Redesigning a nanobody against a PilZ domain-containing protein

The surface this nanobody covers is a patch of strands and neighbouring loops on a PilZ domain-containing protein from Nitrospirota, where hydrophobic side chains lie among charged ones.

The target sequence: MELRKNLRFAVQLPLSFKGDKITGEGVVFNISLEGCGVVFNLSLEGSAVGSDTRIRPGTYFELCIQPYRQDLPIEVELAVVRWSEGREFGLEFIRIKAEDQDRLRRFVKTLEAGHGS

The starting nanobody: QVQLQESGGGLVQAGGSLRLSCAASGNIFGIILMGWYRQAPGKEREFVASILLWIFPDYADSVKGRFTISRDNAKNTVYLQMNSLKPEDTAVYYCAVLQIPAGSKGRDKPYWGQGTQVTVSS

Backbone model:
């Protein structure tokens, strides 16, 4: 089964992100071999209210993505914010170790198999 | 439509413990936050605790160290273990969940339970 570089799958996975000035937690709402979309600043009353945290394009983060409860995390050593809108931002993966790239590839493959069914 | 079923409330002496449960059913895809608010008579409803997916808990300062939130994915159930209870914890406790439609393009959909009474006698 061949995976396209830019094929994105809808997910809801825990994510932590750490940069020079901002560390946070959020939800990956889509993922591909090359990047992911993130929503953060969530509130049980709906939208986050009064948050001033802004994520700017060009910001660099380390990421830790948890694909399943019992699986090892997918760690991205370096990702860059490509777009940001409100409480959402898009990341491109820049540097991933081979082991984490293999985990990402296997995870995306499971999503493609479930989607094709 | 998400339906919430709360349980575990009751009367307990100060220093005691209770465990609240809230089970979500119906169209449960996209429930990303589950948690609890409480409201005492004559007071504003206040945040108690939440858990993001299955991993990242958050707590009000007044309950940190005494309350523990957890989530059972297989049952789509959130739990609030309440230890070292104080009379000021007396309130109706409301389960709340936040559903986000796939792709993050829809509006957030909050759902609330009917509430369960917790009474802590001195």
């Amino acid at each position: 089964m061949e995976l396209r570089k830019n094929l994105r799958f809808a997910v809801q996975l825990p994510l932590s992100f750490k940069g020079d000035k901002i560390t946070g937690e959020g939800v990956v709402f889509n993922i591909s071999l090359e990047g992911c979309g993130v929503v953060f600043n969530l509130s049980l009353e709906g939208s986050a209210v009064g948050s001033d945290t802004r994520i700017r394009p060009g910001t660099y983060f380390e990421l830790c993505i948890q694909p399943y409860r019992q699986d090892l995390p997918i760690e991205v050593e370096l990702a860059v914010v490509r777009w940001s809108e409100g409480r959402e931002f898009g990341l491109e993966f820049i540097r991933i170790k081979a082991e984490d790239q293999d985990r990402l590839r296997r995870f995306v493959k499971t999503l493609e198999a479930g989607h094709g069914s | 439509q998400v339906q919430l079923q709360e349980s575990g409330g009751g009367l307990v002496q100060a220093g005691g413990s209770l465990r609240l449960s809230c089970a979500a059913s119906g169209n449960i895809f996209g429930i990303i936050l589950m948690g609890w608010y409480r409201q005492a008579p004559g007071k504003e409803r206040e945040f108690v605790a939440s858990i993001l997916l299955w991993i990242f808990p958050d707590y009000a300062d007044s309950v940190k160290g005494r309350f523990t939130i957890s989530r059972d994915n297989a049952k789509n159930t959130v739990y609030l273990q309440m230890n070292s209870l104080k009379p000021e914890d007396t309130a109706v406790y409301y389960c709340a969940v936040l559903q986000i439609p796939a792709g993050s393009k829809g509006r957030d959909k909050p759902y609330w339970g009917q509430g369960t009474q917790v009474t802590v006698s001195s």

Numbering runs sequentially along each chain, without an antibody scheme. All structures here are modelled, and every verdict on binding is a prediction drawn from them rather than a measurement. Each candidate is built on the baseline, the best design so far, and compared with it.

1. What do I31M, L53W and L98F together do to the interaction? The binder's Ile31 has no steady partner, its Leu53 rests on the target's Leu13, Pro14 and Val27, and its Leu98 grazes the target's Leu42, Ser43 and Leu44. They are predicted to loosen it greatly. No reliable bound arrangement emerges. The large rings may crowd the interface, but no edit can be singled out.

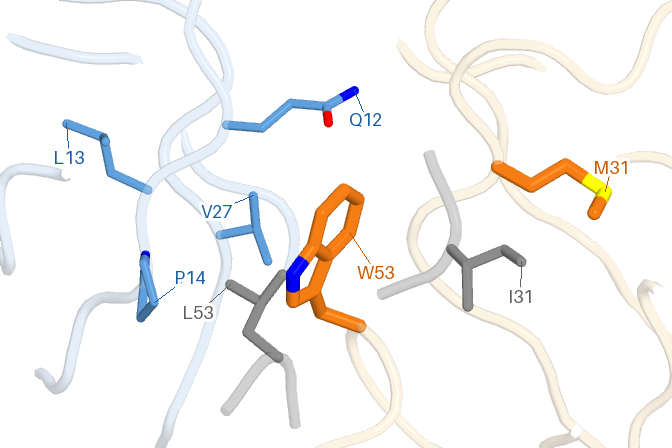
L53W and I31M near the target's Gln12, Leu13, Pro14 and Val27, with old side chains gray, new ones orange and target residues blue. In every panel, a dashed line is a polar contact in that particular model; a bond that most other predictions lack is treated as absent in the text.

2. What is the verdict on G30Y, L33P and S50V? In the binder, Gly30 brushes the target's Gln12, Leu33 lies against its Leu42, Ser43 and Leu44, and Ser50 meets its Leu44. The prediction is strongly detrimental, and the complex cannot be modelled with confidence. Proline could distort CDR1, though the other edits may share the blame.

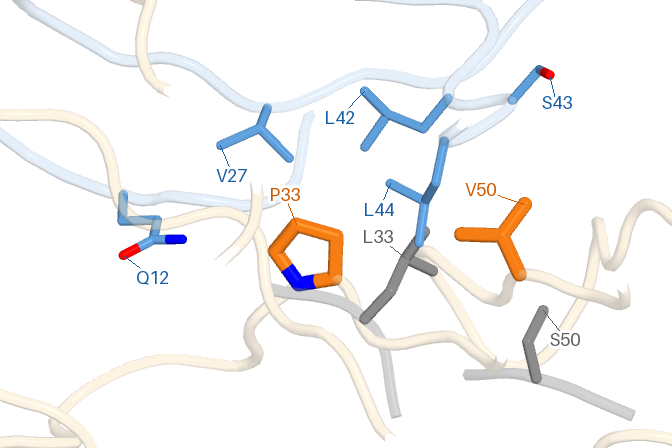
L33P and S50V beside the target's Leu42, Ser43 and Leu44.

3. Do G30L, S50F and A96Q strengthen, weaken or preserve binding? The binder's Gly30 skims the target's Gln12, while its Ser50 and Ala96 both sit against the target's Leu44. They weaken it sharply, by this estimate, leaving the nanobody's placement uncertain. All three add bulk, and the space around Leu44 may be too tight for it.

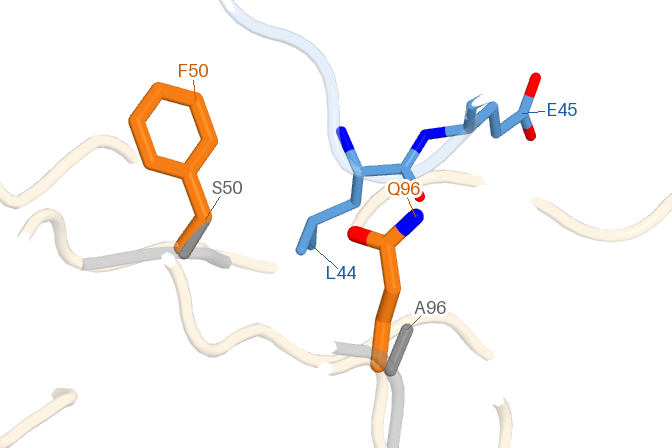
S50F and A96Q, laid onto the baseline's pose, near the target's Leu44 and Glu45.

4. Suppose G35L, L98M and P110T are introduced: what happens to binding? The binder's Gly35, Leu98 and Pro110 all lightly touch the target's Leu44, and Leu98 also reaches its Leu42 and Ser43. Binding is expected to weaken severely. No dependable complex is found. Crowding near Leu44 is plausible, as is a looser CDR3 without its proline.

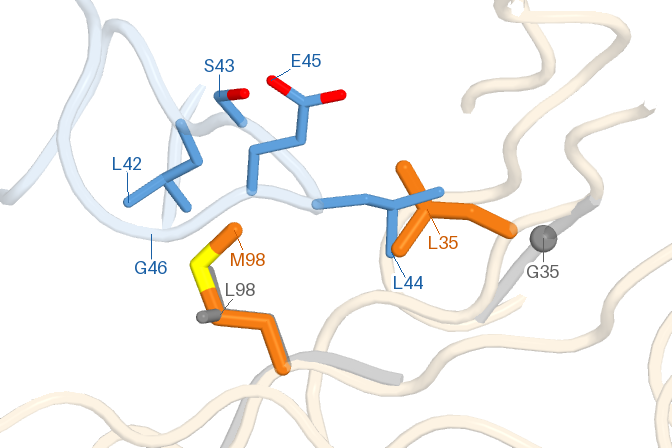
L98M and G35L, laid onto the baseline's pose, beside the target's Leu42, Ser43 and Leu44.

5. What does G35A alone do, given that the binder's Gly35 only grazes the target's Leu44? It loosens the predicted interaction. Alanine makes the same faint contact, while the binder's Leu33 loses its hold on Leu44. Even a methyl group here seems to disturb the neighbouring fit.

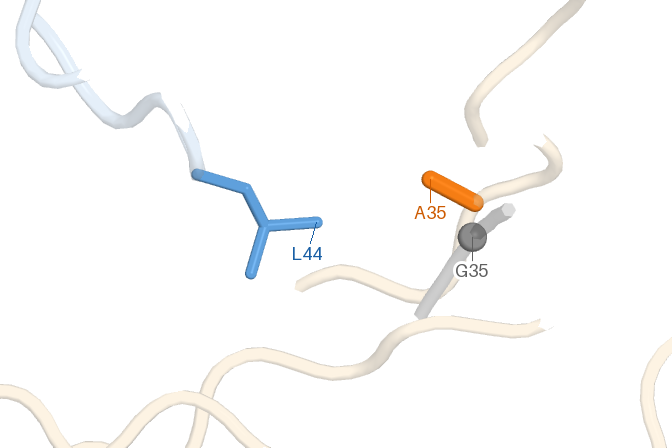
G35A next to the target's Leu44.

6. How are G30A, L53F and I55A judged? The binder's Gly30 brushes the target's Gln12, its Leu53 covers the target's Leu13, Pro14 and Val27, and its Ile55 meets the target's Pro14 and Gln66. They are highly detrimental in the model, which settles on no convincing arrangement. Shortening Ile55 removes hydrophobic surface, and replacing glycine restricts the backbone, but the effects cannot be separated.

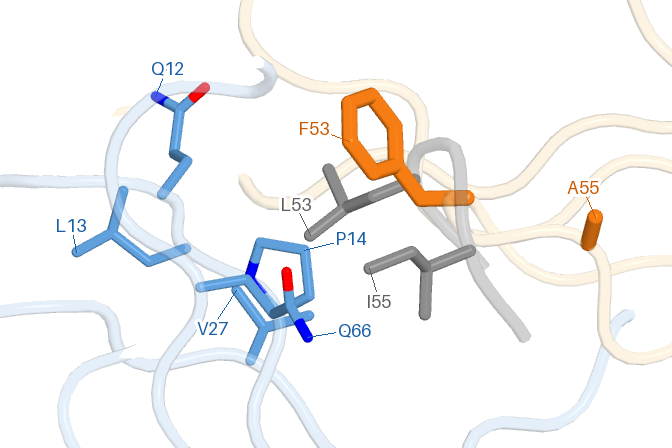
L53F and I55A near the target's Leu13, Pro14, Val27 and Gln66.

7. What is the best estimate for S50Y, I100H and D108Y? The binder's Ser50 adjoins the target's Leu44, its Ile100 skims the target's Gln12, Leu42 and Arg87, and its Asp108 forms a salt bridge with that arginine. Predicted binding is far weaker, with no trustworthy placement. Losing the charge pair or forcing a ring beside Leu44 could each contribute.

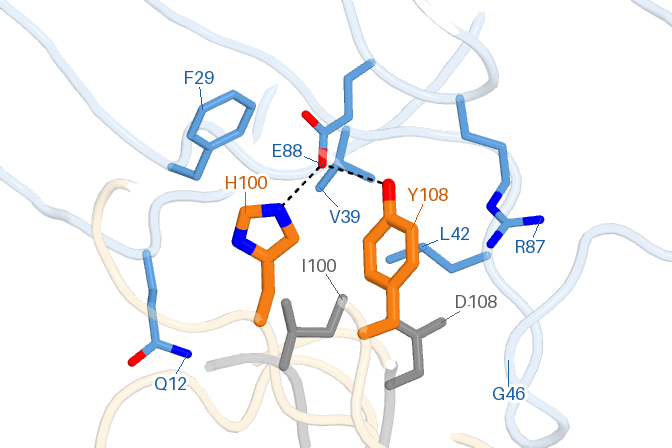
D108Y and I100H near the target's Gln12, Leu42 and Arg87.

8. What if L33V shortens the binder's Leu33, which lies across the target's Leu42, Ser43 and Leu44? Binding is predicted to weaken. Valine keeps both leucines but no longer reaches Ser43. With one carbon fewer, it probably fills this hydrophobic spot less fully.

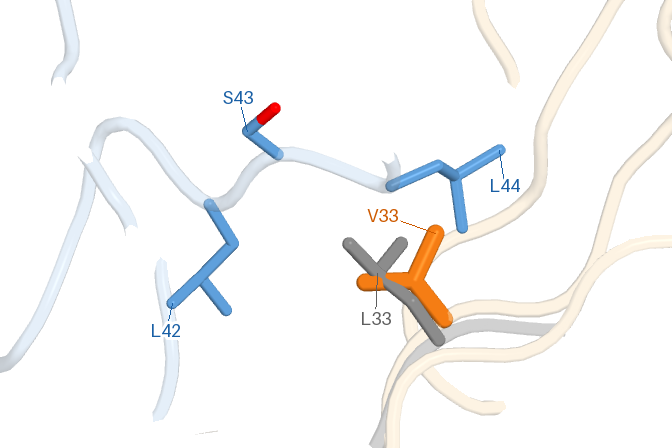
L33V against the target's Leu42, Ser43 and Leu44.

9. What does I32V do to the interaction, where the binder's Ile32 leans on the target's Gln12 and Leu42? It tightens the modelled interaction. Valine trades those partners for the target's Val27, a hydrophobic match that the smaller side chain may settle into more easily. This candidate becomes the baseline.

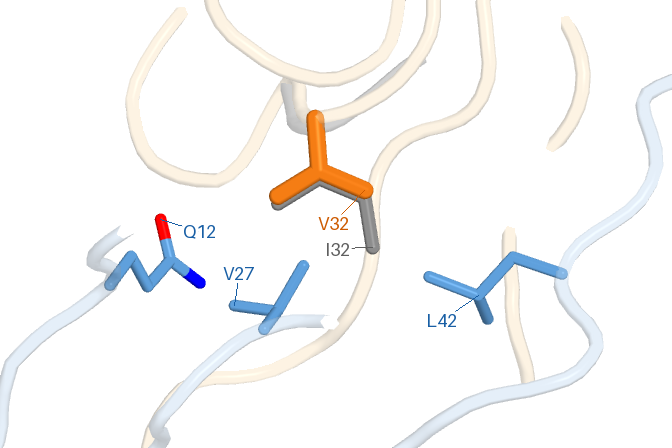
I32V among the target's Gln12, Val27 and Leu42.

10. What is the verdict on F29V, L33I and L53F? The binder's Phe29 rests on the target's Gln12, its Leu33 on the target's Leu42, Ser43 and Leu44, and its Leu53 on the target's Leu13, Pro14 and Val27. The set is predicted to be beneficial, and all three edits carry forward. In the binder, Val29 has no steady partner, Ile33 keeps both target leucines without Ser43, and Phe53 adds Gln12 to its position's earlier contacts. The binder's Ile100 gains the target's Val27, while its Leu52 leaves Val27 and its Phe56 leaves the target's Pro14. The ring at 53 may cover the strands better, although no edit is isolated, and L53F also appears in the much poorer candidate 6.

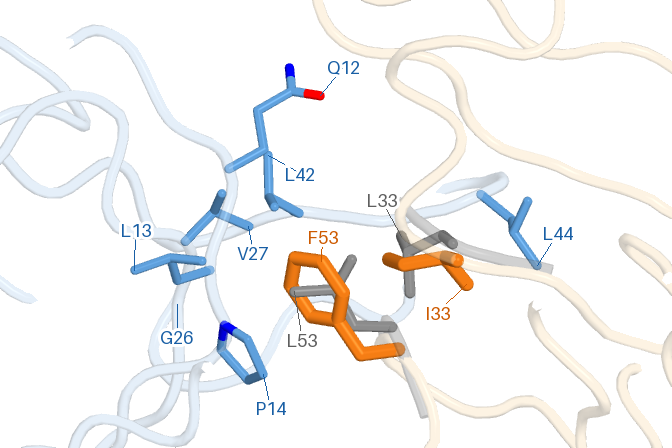
L53F and L33I with the target's Gln12, Leu13, Pro14, Val27, Leu42 and Leu44.

11. Does L98P strengthen, weaken or preserve binding, now that the binder's Leu98 sits against the target's Leu42? It weakens it greatly, by this estimate. Proline only brushes the target's Leu44, and the nanobody shifts. Its Val32 and Ile100 part from the target's Val27, and its Leu52 from Glu25. Proline probably reshapes CDR3 as well as removing a hydrophobic contact.

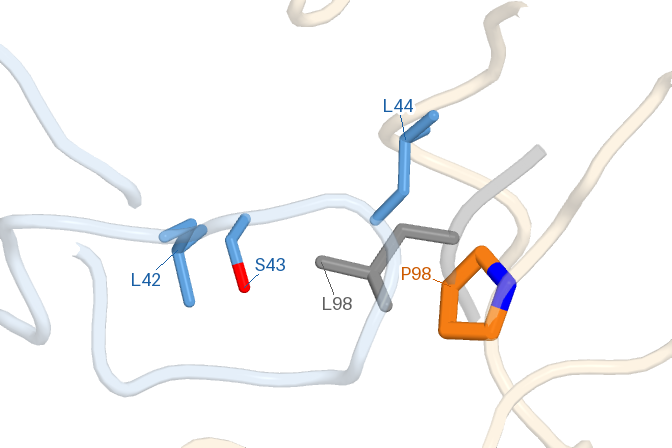
L98P beside the target's Leu42, Ser43 and Leu44.

12. Suppose I33G removes the binder side chain that bears on the target's Leu42 and Leu44: what follows? Binding is expected to fall steeply, and no credible complex is modelled. Glycine likely leaves a cavity and a floppier loop, which fits the milder loss seen with valine.

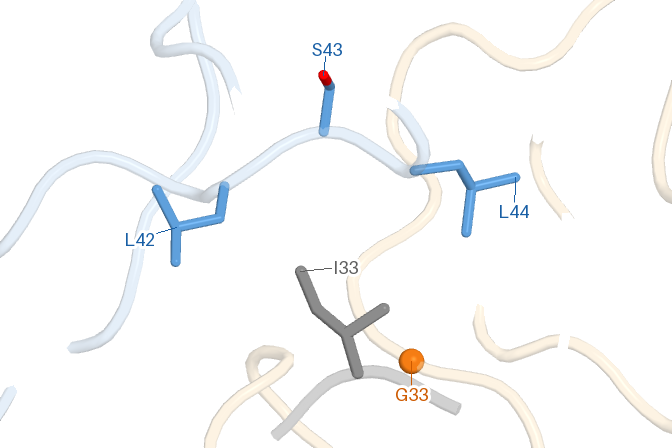
I33G near the target's Leu42, Ser43 and Leu44.

13. How does V32L affect the interaction, with the binder's Val32 resting on the target's Val27? It loosens it, according to the model. Leucine keeps Val27 and adds Gln12. The binder's Ser50 gains the target's Leu44, and its Lys105 gains the target's Phe29 and Glu88. However, the binder's Leu52, Leu98 and Ile100 lose the target's Glu25, Leu42 and Val27, respectively. Since valine also outdoes isoleucine, extra bulk here seems to displace useful neighbours.

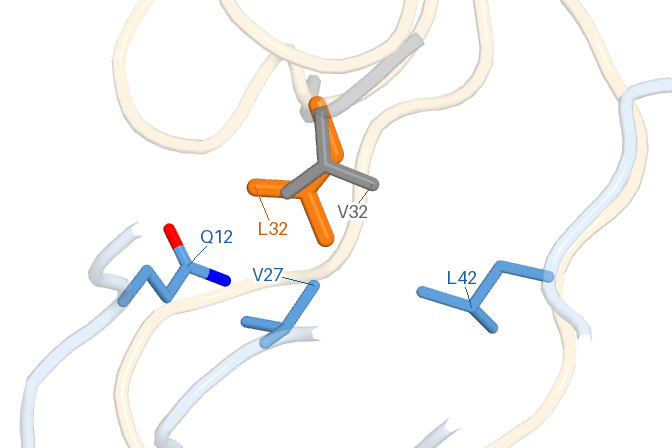
V32L among the target's Gln12, Val27 and Leu42.

14. How does S50W fare, given that the binder's Ser50 now just skims the target's Leu44? The prediction is severely detrimental, with no reliable bound arrangement. Tryptophan probably cannot fit, a reading consistent with the earlier candidates carrying valine, phenylalanine or tyrosine here.

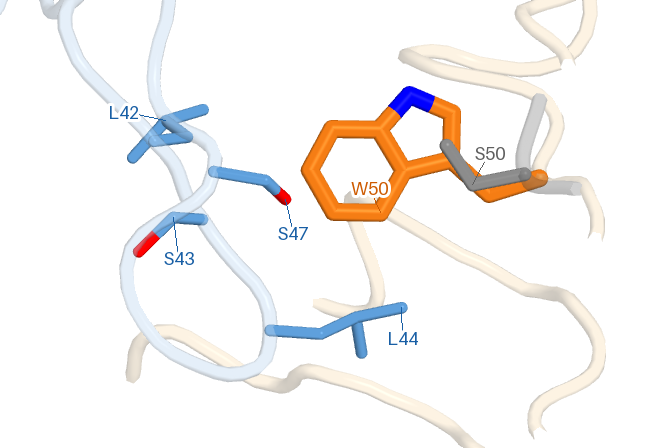
S50W, laid onto the baseline's pose, near the target's Leu42, Ser43 and Leu44.

15. What is the best estimate for L52Y, where the binder's Leu52 lies along the target's Glu25 and Gly26? Predicted binding weakens a great deal. Tyrosine meets the target's Pro14 and hydrogen-bonds to the Gly26 backbone. Meanwhile the binder's Phe56 loses the target's Leu15 and Ser16, and its Ala96 loses Leu44. The new bond apparently cannot repay the disrupted packing.

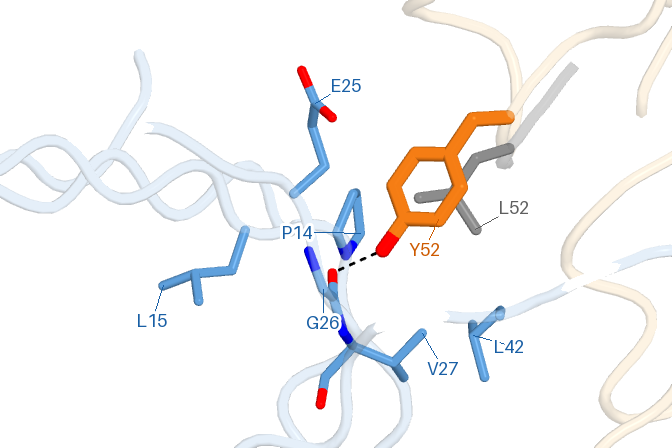
L52Y near the target's Pro14, Leu15, Glu25 and Gly26.

16. What happens if V29A trims the binder's Val29, which has no steady target contact? Little change in binding is expected. Alanine also stays clear of the target, which probably explains the indifference. The baseline keeps valine.

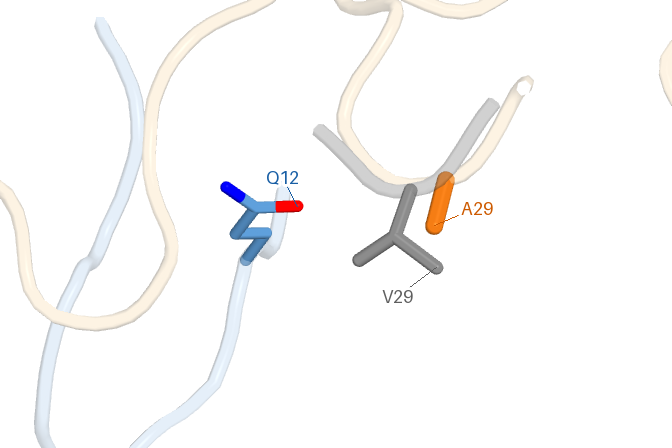
V29A with the target's Gln12.

The best design overall is candidate 10, which carries F29V, I32V, L33I and L53F. It is predicted to bind better than the starting nanobody, and its interface is modelled with confidence.

Its sequence: QVQLQESGGGLVQAGGSLRLSCAASGNIVGIVIMGWYRQAPGKEREFVASILFWIFPDYADSVKGRFTISRDNAKNTVYLQMNSLKPEDTAVYYCAVLQIPAGSKGRDKPYWGQGTQVTVSS

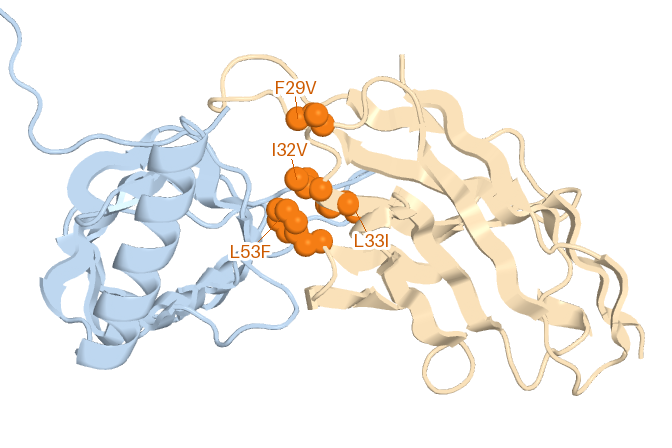
The final complex, with the target pale blue, the binder pale orange and the side chains that differ from the start as orange spheres.

What does this target want from a binder? The predictions favor closely fitted hydrophobic side chains. The target's Leu42 and Leu44 are served by isoleucine at binder position 33, with leucine at 98 against Leu42. The target's Val27 suits a compact valine at binder position 32, joined by the binder's Ile100. In CDR2, the favored design spreads Leu52, Phe53, Trp54, Ile55 and Phe56 over the target's Gln12 to Ser16, Glu25 to Val27, and Gln66, Tyr68 and Arg69.

That design also keeps salt bridges from the binder's Arg45 to the target's Glu45 and from its Asp108 to the target's Arg87. Its Tyr37 lies against the target's Leu44 and Glu45, and its Arg71 and Ser104 hydrogen-bond to the target's Arg69 and Glu88. None of these residues is tested alone.

Around the target's Leu44, the predictions favor small binder residues: glycine at 35, serine at 50 and, less certainly, alanine at 96. They argue against enlarging binder position 32, shrinking 33, or placing tyrosine at 52 or proline at 98, while position 29 accepts valine or alanine about equally.